The target is a YugN-like family protein from Thermobacillus. The site addressed here spans several strands, the loops beside them, part of a helix and the end of the chain. The binder is an antibody Fv with a heavy chain (HC) and a light chain (LC).

Target sequence: MIIEQSGLNGMTSDLAHLDESAEKLGFVRWQWEYNRATYDLKLEDRSNGDEYFLRISTRAVEGKLESPDAILSIESVYIGKATFPHGLDYESPIPEPILNTAKQRLNELKTLLS

Starting design: VH: QVQLVQSGAEVKKTGSSVKVSCKASGYNFTANAMHWVRQAPGQALEWMGHFVPSSDEPKYNDKFKGRVTLTVDRSMSTAYMELSSLRSEDTAMYYCKTIRNLLSYWGQGTMVTVSS VL: DIVMTQSPDSLAVSLGERATINCKSSQSLSYDDDDIYYVTWYQQKPGQPPKLLIYWHSNRASGVPDRFSGSGSGTDFTLTISSLQAEDVAVYYCQNSYDSPYTFGQGTKVEIK

Here is the predicted structure of the unmutated complex.
């Protein structure tokens, strides 16, 4: 599920500030290229143990992600249900409590980057 | 409504120093690096360096051989560029700039004139 | 340091005609992602600070007219003004956004013929 109305798309931050802000909200960054990173937040449905990941995709506008001064732009925000062994299902419905928590975290991040 | 307002024009003698301020408003000052760019009259733009407020770290263009010092005052949302050992070649317009939401915002510029 | 070399240094174009500005980098300005090159274009009118036109070599900044386009790959990049308007008289700069120092080209002055 793509969260198109997050208010985050196109926002920019230097890497140091984005890492600090995202970490405060429980996101974990991972990086597989010098110019792209994702920030993942795990959300658990306590009623059945299902796991969901809120994922924020970013790309450098300036510089390299090995430096804290790289400038990142947020490209997209999406949420998916974790599948065995290591996949994400973007088509399954997201429980309302999970979606509400995700939107709350996104609003908090938007405030820190505003 | 992002706004960068720089300090006024300066006239300096060779060998002295100048400190230019850049007051930011309308955004989270700590979220974005502040860049400094200069332009001698009739010449190209020249990147001097930037300061990353979140990590409290500057990065400099080595061309200036340690004559540039970049600092910030987070409580005042203000960036500073100090250039020491001034030469006549340092006569230029000095700009602060930041990038926010895929747009570039520039201060109005500070003219620094260096004469003997 | 990455060197950005623009051509021509100046260009005279009739109103409504195409203006083409070239920028060459001393090295590739992309990562292993073939779709994005880290070249930025600015417009500067007399007595004003520069204005962002293009980022990621081909993406127009918000509020930039459609007549402005960026293209290129490898080390060769182009800014095109498809139909020159009177308000487009300015100096245009390319900039390396790949790695510090974030160097500029020497500029290209565009005038009405």
């Amino acid at each position: 599920m793509i969260i198109e109305q997050s208010g985050l798309n196109g926002m920019t931050s230097d890497l140091a500030h984005l890492d600090e802000s995202a970490e405060k909200l429980g996101f974990v960054r991972w990086q597989w290229e010098y110019n792209r990173a994702t920030y993942d937040l795990k959300l658990e449905d306590r009623s059945n143990g299902d796991e969901y990941f809120l994922r924020i995709s970013t790309r450098a506008v300036e510089g390299k992600l090995e430096s804290p001064d790289a400038i990142l732009s947020i490209e997209s925000v999406y949420i998916g249900k974790a599948t065995f062994p290591h996949g994400l299902d973007y088509e399954s419905p997201i429980p309302e409590p999970i979606l509400n928590t995700a939107k709350q975290r996104l609003n908090e991040l938007k405030t820190l980057l505003s | 409504q992002v706004q960068l307002v720089q300090s006024g024009a300066e006239v300096k003698k060779t060998g002295s120093s100048v400190k230019v301020s850049c007051k930011a408003s309308g955004y989270n000052f700590t979220a974005n690096a502040m860049h400094w760019v200069r332009q001698a009259p009739g010449q190209a733009l020249e990147w001097m360096g930037h300061f990353v407020p979140s990590s409290d770290e500057p990065k400099y263009n080595d061309k200036f051989k340690g004559r540039v010092t970049l600092t910030v005052d987070r409580s005042m949302s203000t960036a500073y560029m100090e250039l020491s050992s001034l030469r006549s070649e340092d006569t230029a317009m000095y700009y602060c700039k930041t990038i926010r939401n895929l747009l570039s915002y520039w201060g109005q510029g500070t003219m620094v004139t260096v004469s003997s | 340091d990455i060197v950005m070399t623009q051509s021509p240094d100046s260009l005279a174009v009739s109103l409504g005609e195409r203006a083409t500005i070239n920028c060459k980098s001393s090295q590739s300005l992309s990562y292993d992602d073939d779709d994005i090159y880290y070249v930025t274009w600015y417009q500067q009118k007399p007595g004003q600070p520069p204005k962002l036109l293009i980022y990621w070599h081909s993406n127009r900044a918000s509020g930039v007219p459609d007549r402005f386009s960026g293209s290129g790959s490898g080390t060769d990049f182009t800014l095109t003004i498809s139909s020159l308007q009177a308000e487009d008289v300015a100096v245009y700069y390319c900039q390396n956004s790949y790695d510090s120092p974030y160097t500029f080209g020497q500029g290209t002055k565009v005038e009405i013929k």

Numbering is sequential along each chain. Antibody residues always carry HC or LC, and unlabelled residues are the target's. All structures and binding effects described here are computed, not measured. Each trial is built on the running best and compared with it.

The first trial, HC A33P in CDR-H1, leaves predicted binding essentially unchanged. The alanine only grazes Asp14, whereas the proline ring rests against Asp14 and Ile71. The added contact brings no clear benefit, and the starting design remains the running best.

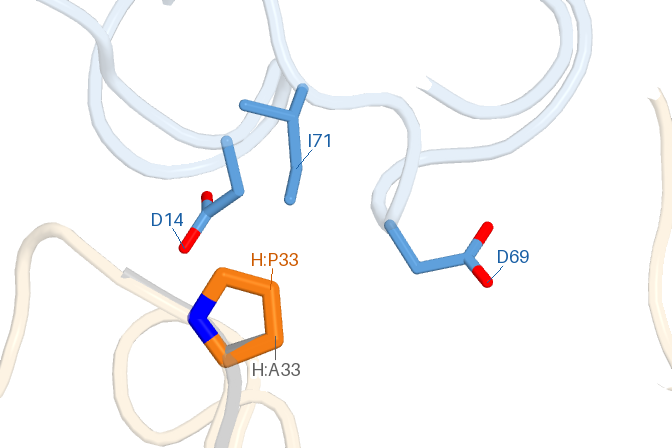
HC A33P near Asp14, Asp69 and Ile71, with the old side chain gray, the new one orange and target residues blue, as in all close-ups. The close-ups each come from a single predicted structure, whose polar contacts are dashed; some don't hold up in repeat predictions, and the text doesn't count them.

With HC N28D, predicted binding is weaker. The asparagine hydrogen-bonds to the backbone of Leu112 and, through its own backbone, to Ser114. Aspartate hardly reaches either, and HC Ala31 also loses contacts with Asp14 and His17. A likely reason is that an amide can donate hydrogen bonds to backbone carbonyls, while a carboxylate cannot. The asparagine stays.

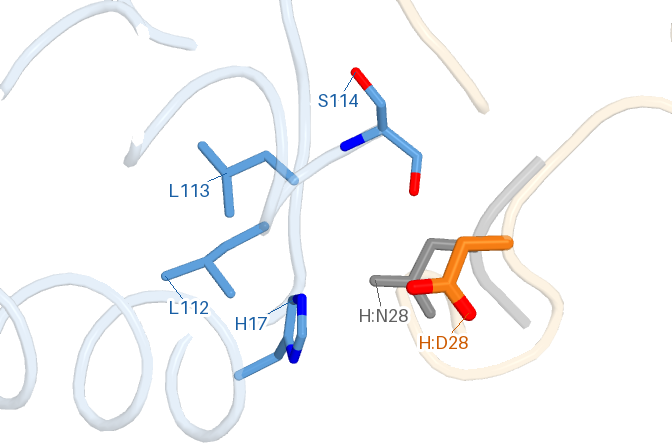
HC N28D with His17, Leu112, Leu113 and Ser114.

The combination of HC S54E, HC K59S and LC Y31H performs about as well in silico as the running best. The glutamate gains a hydrogen bond to His17 but sits near the like charge of Glu20, and the serine gives up the salt bridge to Asp69. The histidine keeps the tyrosine's packing on Tyr34, Asn35 and Lys64 without its bond to the Gly63 backbone. Gains and losses may cancel, and none of the three is retained.

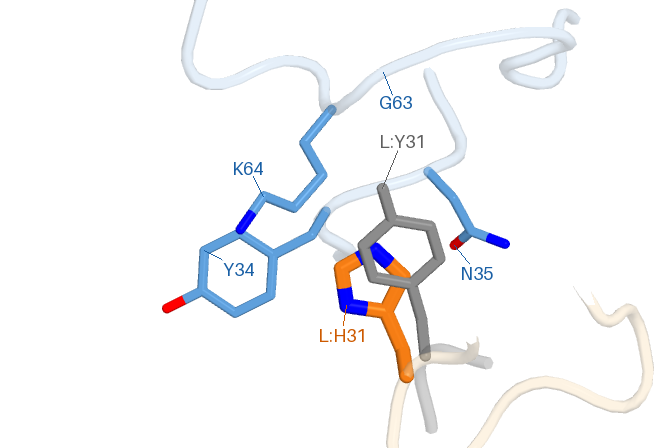
LC Y31H with Tyr34, Asn35, Gly63 and Lys64.

LC Y31D, in CDR-L1, is predicted to bind more tightly. The aspartate gives up the Gly63 bond and some packing, but still lies against Tyr34, forms a salt bridge with Lys64 and bonds to Asn35 through its backbone. Nearby, LC Tyr38 trades its hydrogen bonds to Asn35 and Ala60 for one to Arg59. A small acid plausibly suits the neighborhood of Lys64, though the loop's rearrangement may matter too. This becomes the running best.

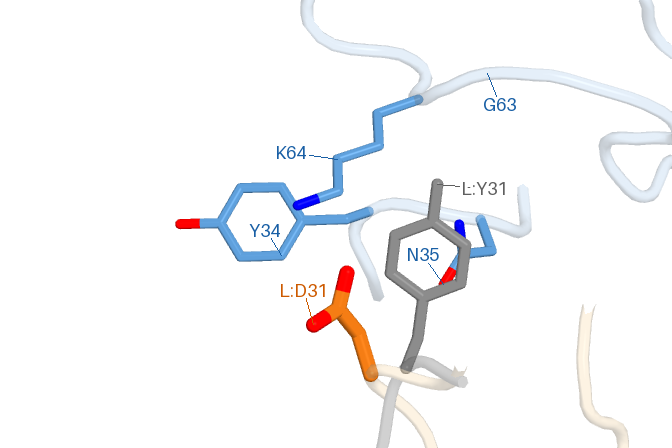
LC Y31D with Tyr34, Asn35, Gly63 and Lys64.

Pairing HC R100V with LC S30N gives a design that outperforms the running best in silico. The arginine's packing on Ser114 disappears, and the new valine and asparagine merely brush Thr12 and Asn35, respectively. The gain may be indirect, since HC Asn28 now bonds to the Leu113 backbone and LC Asp32 to the backbone of Tyr34 and Asn35. Neither mutation can be credited alone, and both are carried forward.

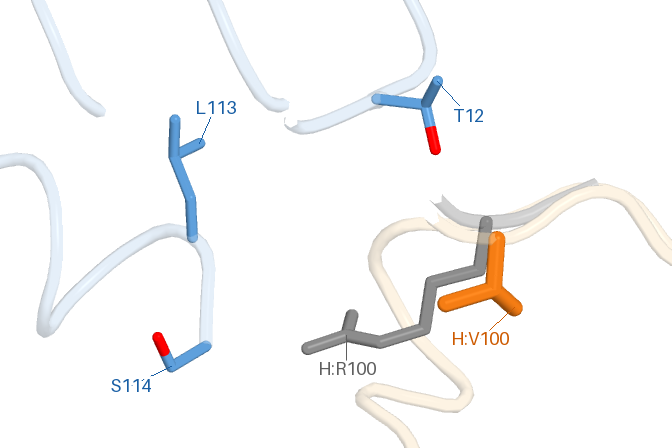
HC R100V with Thr12, Leu113 and Ser114.

Predicted binding is weaker after LC Y38D. The tyrosine lies across Asn35, Arg59 and Ala60 and hydrogen-bonds to Arg59. Aspartate forms a salt bridge with that arginine but loses the packing. Charge pairing apparently cannot replace the broad surface of the ring, so the tyrosine is kept.

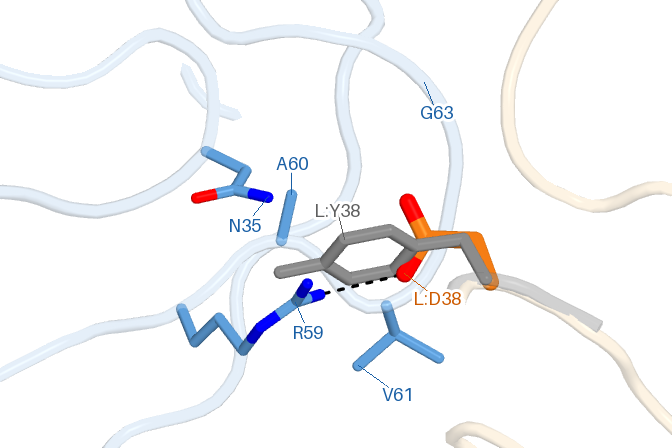
LC Y38D with Asn35, Arg59, Ala60, Val61 and Gly63.

The trial of HC L102V with LC Y38F is predicted to bind far more weakly. The leucine packs against Ser73, while the shorter valine makes only glancing contacts. Phenylalanine packs on Asn35, Ala60 and Val61, but lacks a hydroxyl and loses Arg59. Either change could be responsible, so both are dropped without settling the hydroxyl's importance.

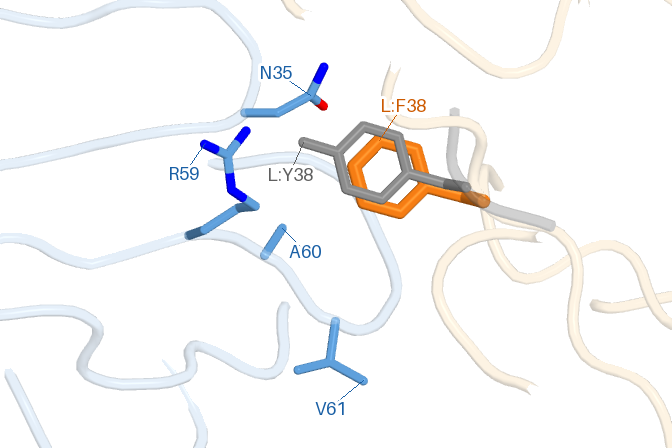
LC Y38F with Asn35, Arg59, Ala60 and Val61.

Together, LC Y38G and LC D99E underperform by a wide margin in silico. Glycine retains none of the tyrosine's contacts, whereas glutamate preserves the aspartate's packing and salt bridge with Lys64. The missing ring is the likelier cause, though the pair does not isolate it. The running best stands.

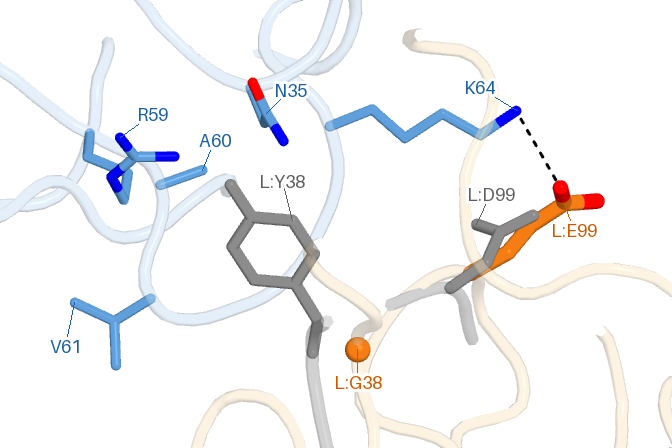
LC Y38G and LC D99E with Asn35, Arg59, Ala60, Val61 and Lys64.

For HC S55R with LC D31L, predicted binding is much weaker. Arginine packs on Ala16, which the serine only skims, and leucine adds Asn35 to the aspartate's contact with Tyr34. Elsewhere, HC Asn28 loses its bond to Leu113 and HC Ile99 leaves Val61. Removing an acid near Lys64 may hurt, but the aspartate's salt bridge is already absent from the running best, and the contacts do not clearly explain so large a loss. Neither mutation is kept.

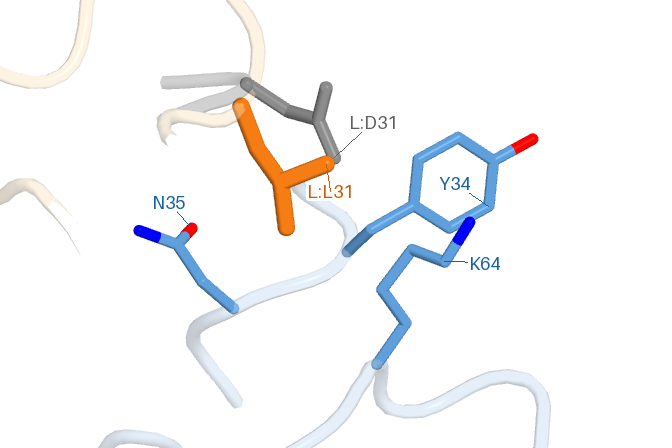
LC D31L with Tyr34, Asn35 and Lys64.

Introducing HC A31H and LC D32N makes little difference to predicted binding. Histidine keeps the alanine's contacts and adds packing and a hydrogen bond at Asp14. Asparagine removes a like charge beside Glu33, but also loses the aspartate's packing and its bonds to the backbone of Tyr34 and Asn35. HC His50 lets go of Asp69 as well. The changes may offset one another, and the pair is set aside.

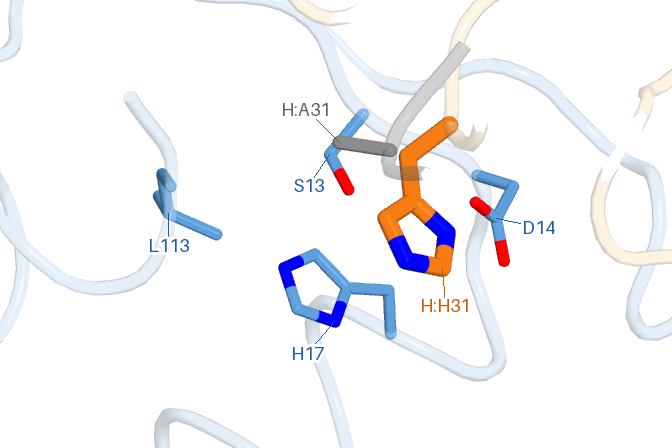
HC A31H with Ser13, Asp14, His17 and Leu113.

A design carrying HC N101Y, LC D31V and LC Y38E is predicted to bind much more weakly. The new tyrosine packs on Gly10 and Met11, but the asparagine's backbone bond to Thr12 is gone. Valine touches Tyr34 as the aspartate does. Glutamate bonds to the Gly63 backbone in place of the ring's contacts with Asn35, Arg59 and Ala60. The loss fits a preference for LC Tyr38, although any of the three could contribute. All are discarded.

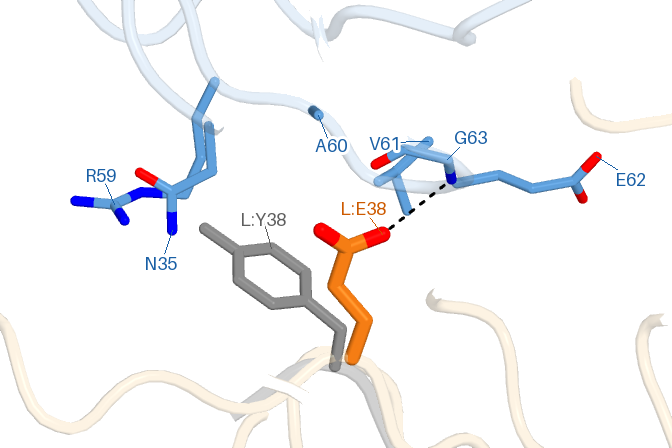
LC Y38E with Asn35, Arg59, Ala60, Val61, Glu62 and Gly63.

LC W56D combined with LC Y102Q heavily underperforms in silico. In the running best, the tryptophan packs on Arg59 and Ser73 and bonds to the Ala60 backbone, while the tyrosine covers Glu62 and Gly63. The variant cannot be placed reliably on the target, so its contacts are unknown. Smaller polar side chains probably remove too much packing surface, and both aromatics stay.

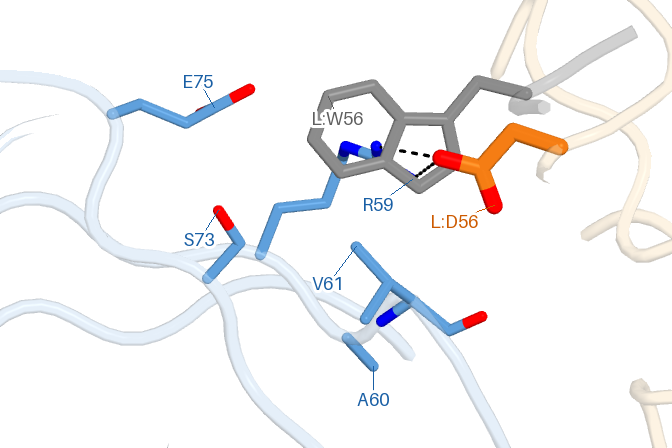
LC W56D with Arg59, Ala60, Val61, Ser73 and Glu75.

Predicted binding is stronger with HC N32H, HC A33P and HC E57K. Histidine keeps the asparagine's hydrogen bond to Thr12, adds one to its backbone and packs against it. Proline again meets Asp14 and Ile71, and HC Ile99 gains contact with Glu62 and Ile71. Neither glutamate nor lysine at HC position 57 steadily touches the target. Since proline alone was neutral in an earlier background, the histidine is a plausible contributor, but it is not tested separately. All three enter the running best.

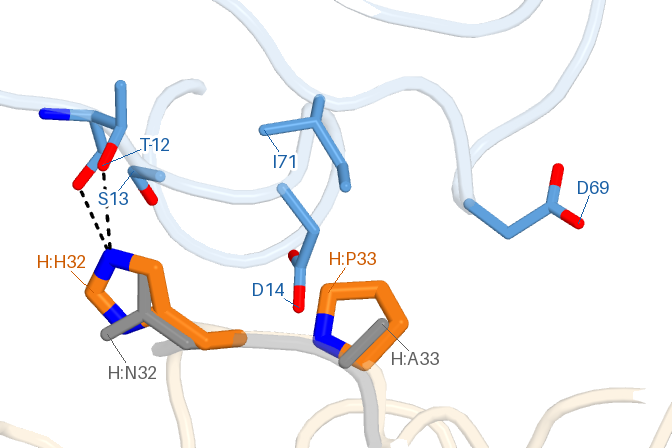
HC N32H and HC A33P with Thr12, Ser13, Asp14, Asp69 and Ile71.

HC S55T, in CDR-H2, outperforms the running best in silico. The serine now has no lasting target contact, and threonine only lightly touches Ala16 and Pro68. Its extra methyl group may fill a little space or steady the loop, but such faint contacts do not establish a cause. The threonine is adopted.

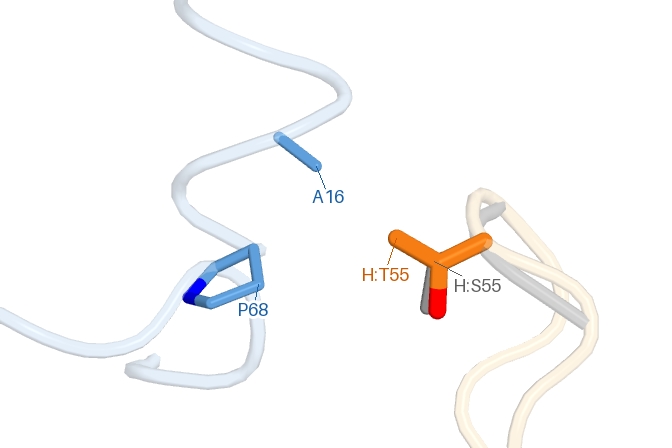
HC S55T with Ala16 and Pro68.

With HC I99L, in CDR-H3, predicted binding is about the same. Leucine keeps the isoleucine's packing on Val61 and Ile71 and loses Glu62. This hydrophobic patch seems to accept either branching pattern, and the isoleucine remains.

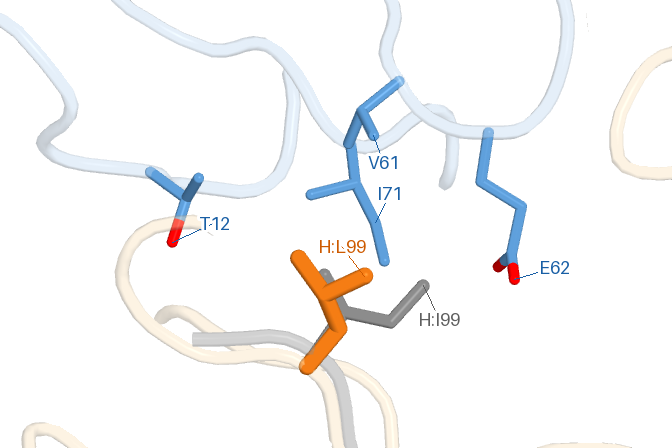
HC I99L with Thr12, Val61, Glu62 and Ile71.

HC N101T likewise has no clear effect on predicted binding. Threonine loses the asparagine's side-chain bond to the Thr12 backbone but preserves the bond made by its own backbone, which suggests that the side-chain bond is dispensable. The running best is unchanged.

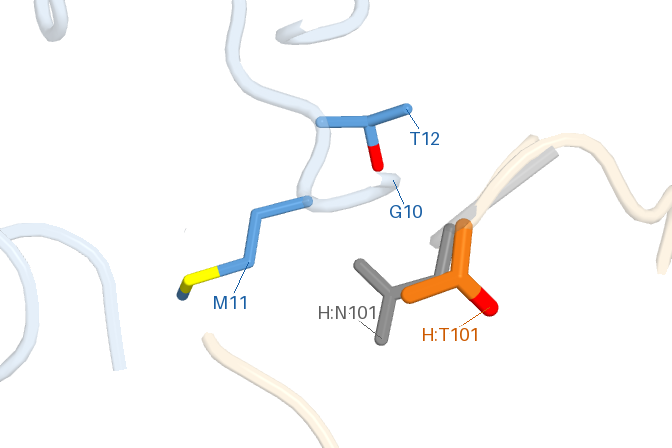
HC N101T with Gly10, Met11 and Thr12.

The best design overall carries HC N32H, HC A33P, HC S55T, HC E57K and HC R100V, together with LC S30N and LC Y31D. Its interface is modelled with confidence, and it is predicted to bind far more tightly than the starting design.

Final design: VH: QVQLVQSGAEVKKTGSSVKVSCKASGYNFTAHPMHWVRQAPGQALEWMGHFVPSTDKPKYNDKFKGRVTLTVDRSMSTAYMELSSLRSEDTAMYYCKTIVNLLSYWGQGTMVTVSS VL: DIVMTQSPDSLAVSLGERATINCKSSQSLNDDDDDIYYVTWYQQKPGQPPKLLIYWHSNRASGVPDRFSGSGSGTDFTLTISSLQAEDVAVYYCQNSYDSPYTFGQGTKVEIK

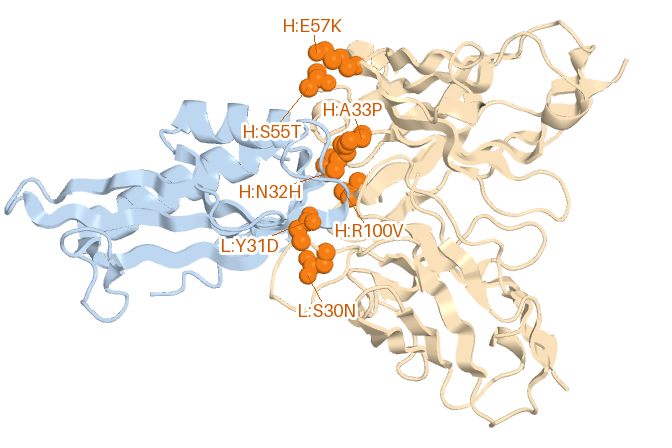
The whole final complex, with the target pale blue, the binder pale orange and side chains that differ from the start shown as orange spheres.

On the light chain, the predictions favor aromatic cover for the target's stretch from Arg59 to Gly63. LC Tyr38 has the clearest support, since every design that replaces it fares worse, while LC Trp56 and LC Tyr102 are supported only as a pair. Near Tyr34, Asn35 and Lys64, a small acid at LC position 31 is preferred to tyrosine.

On the heavy chain, the predictions favor an amide at position 28 for the backbone at the target's chain end, and threonine over serine at position 55. Thr12 is held by HC His32 and the backbone of HC Asn101, and Val61 and Ile71 accept a branched aliphatic side chain at HC position 99. HC Lys97 and HC Lys59 pair with Glu62 and Asp69 in the final model, though neither is tested alone.

The predictions argue against an acid at HC position 28 and against trading the light chain's interface rings for small or acidic side chains, even when a salt bridge results. With less certainty, because these changes come in combinations, they also disfavor aliphatic residues at LC position 31 and shortening HC Leu102.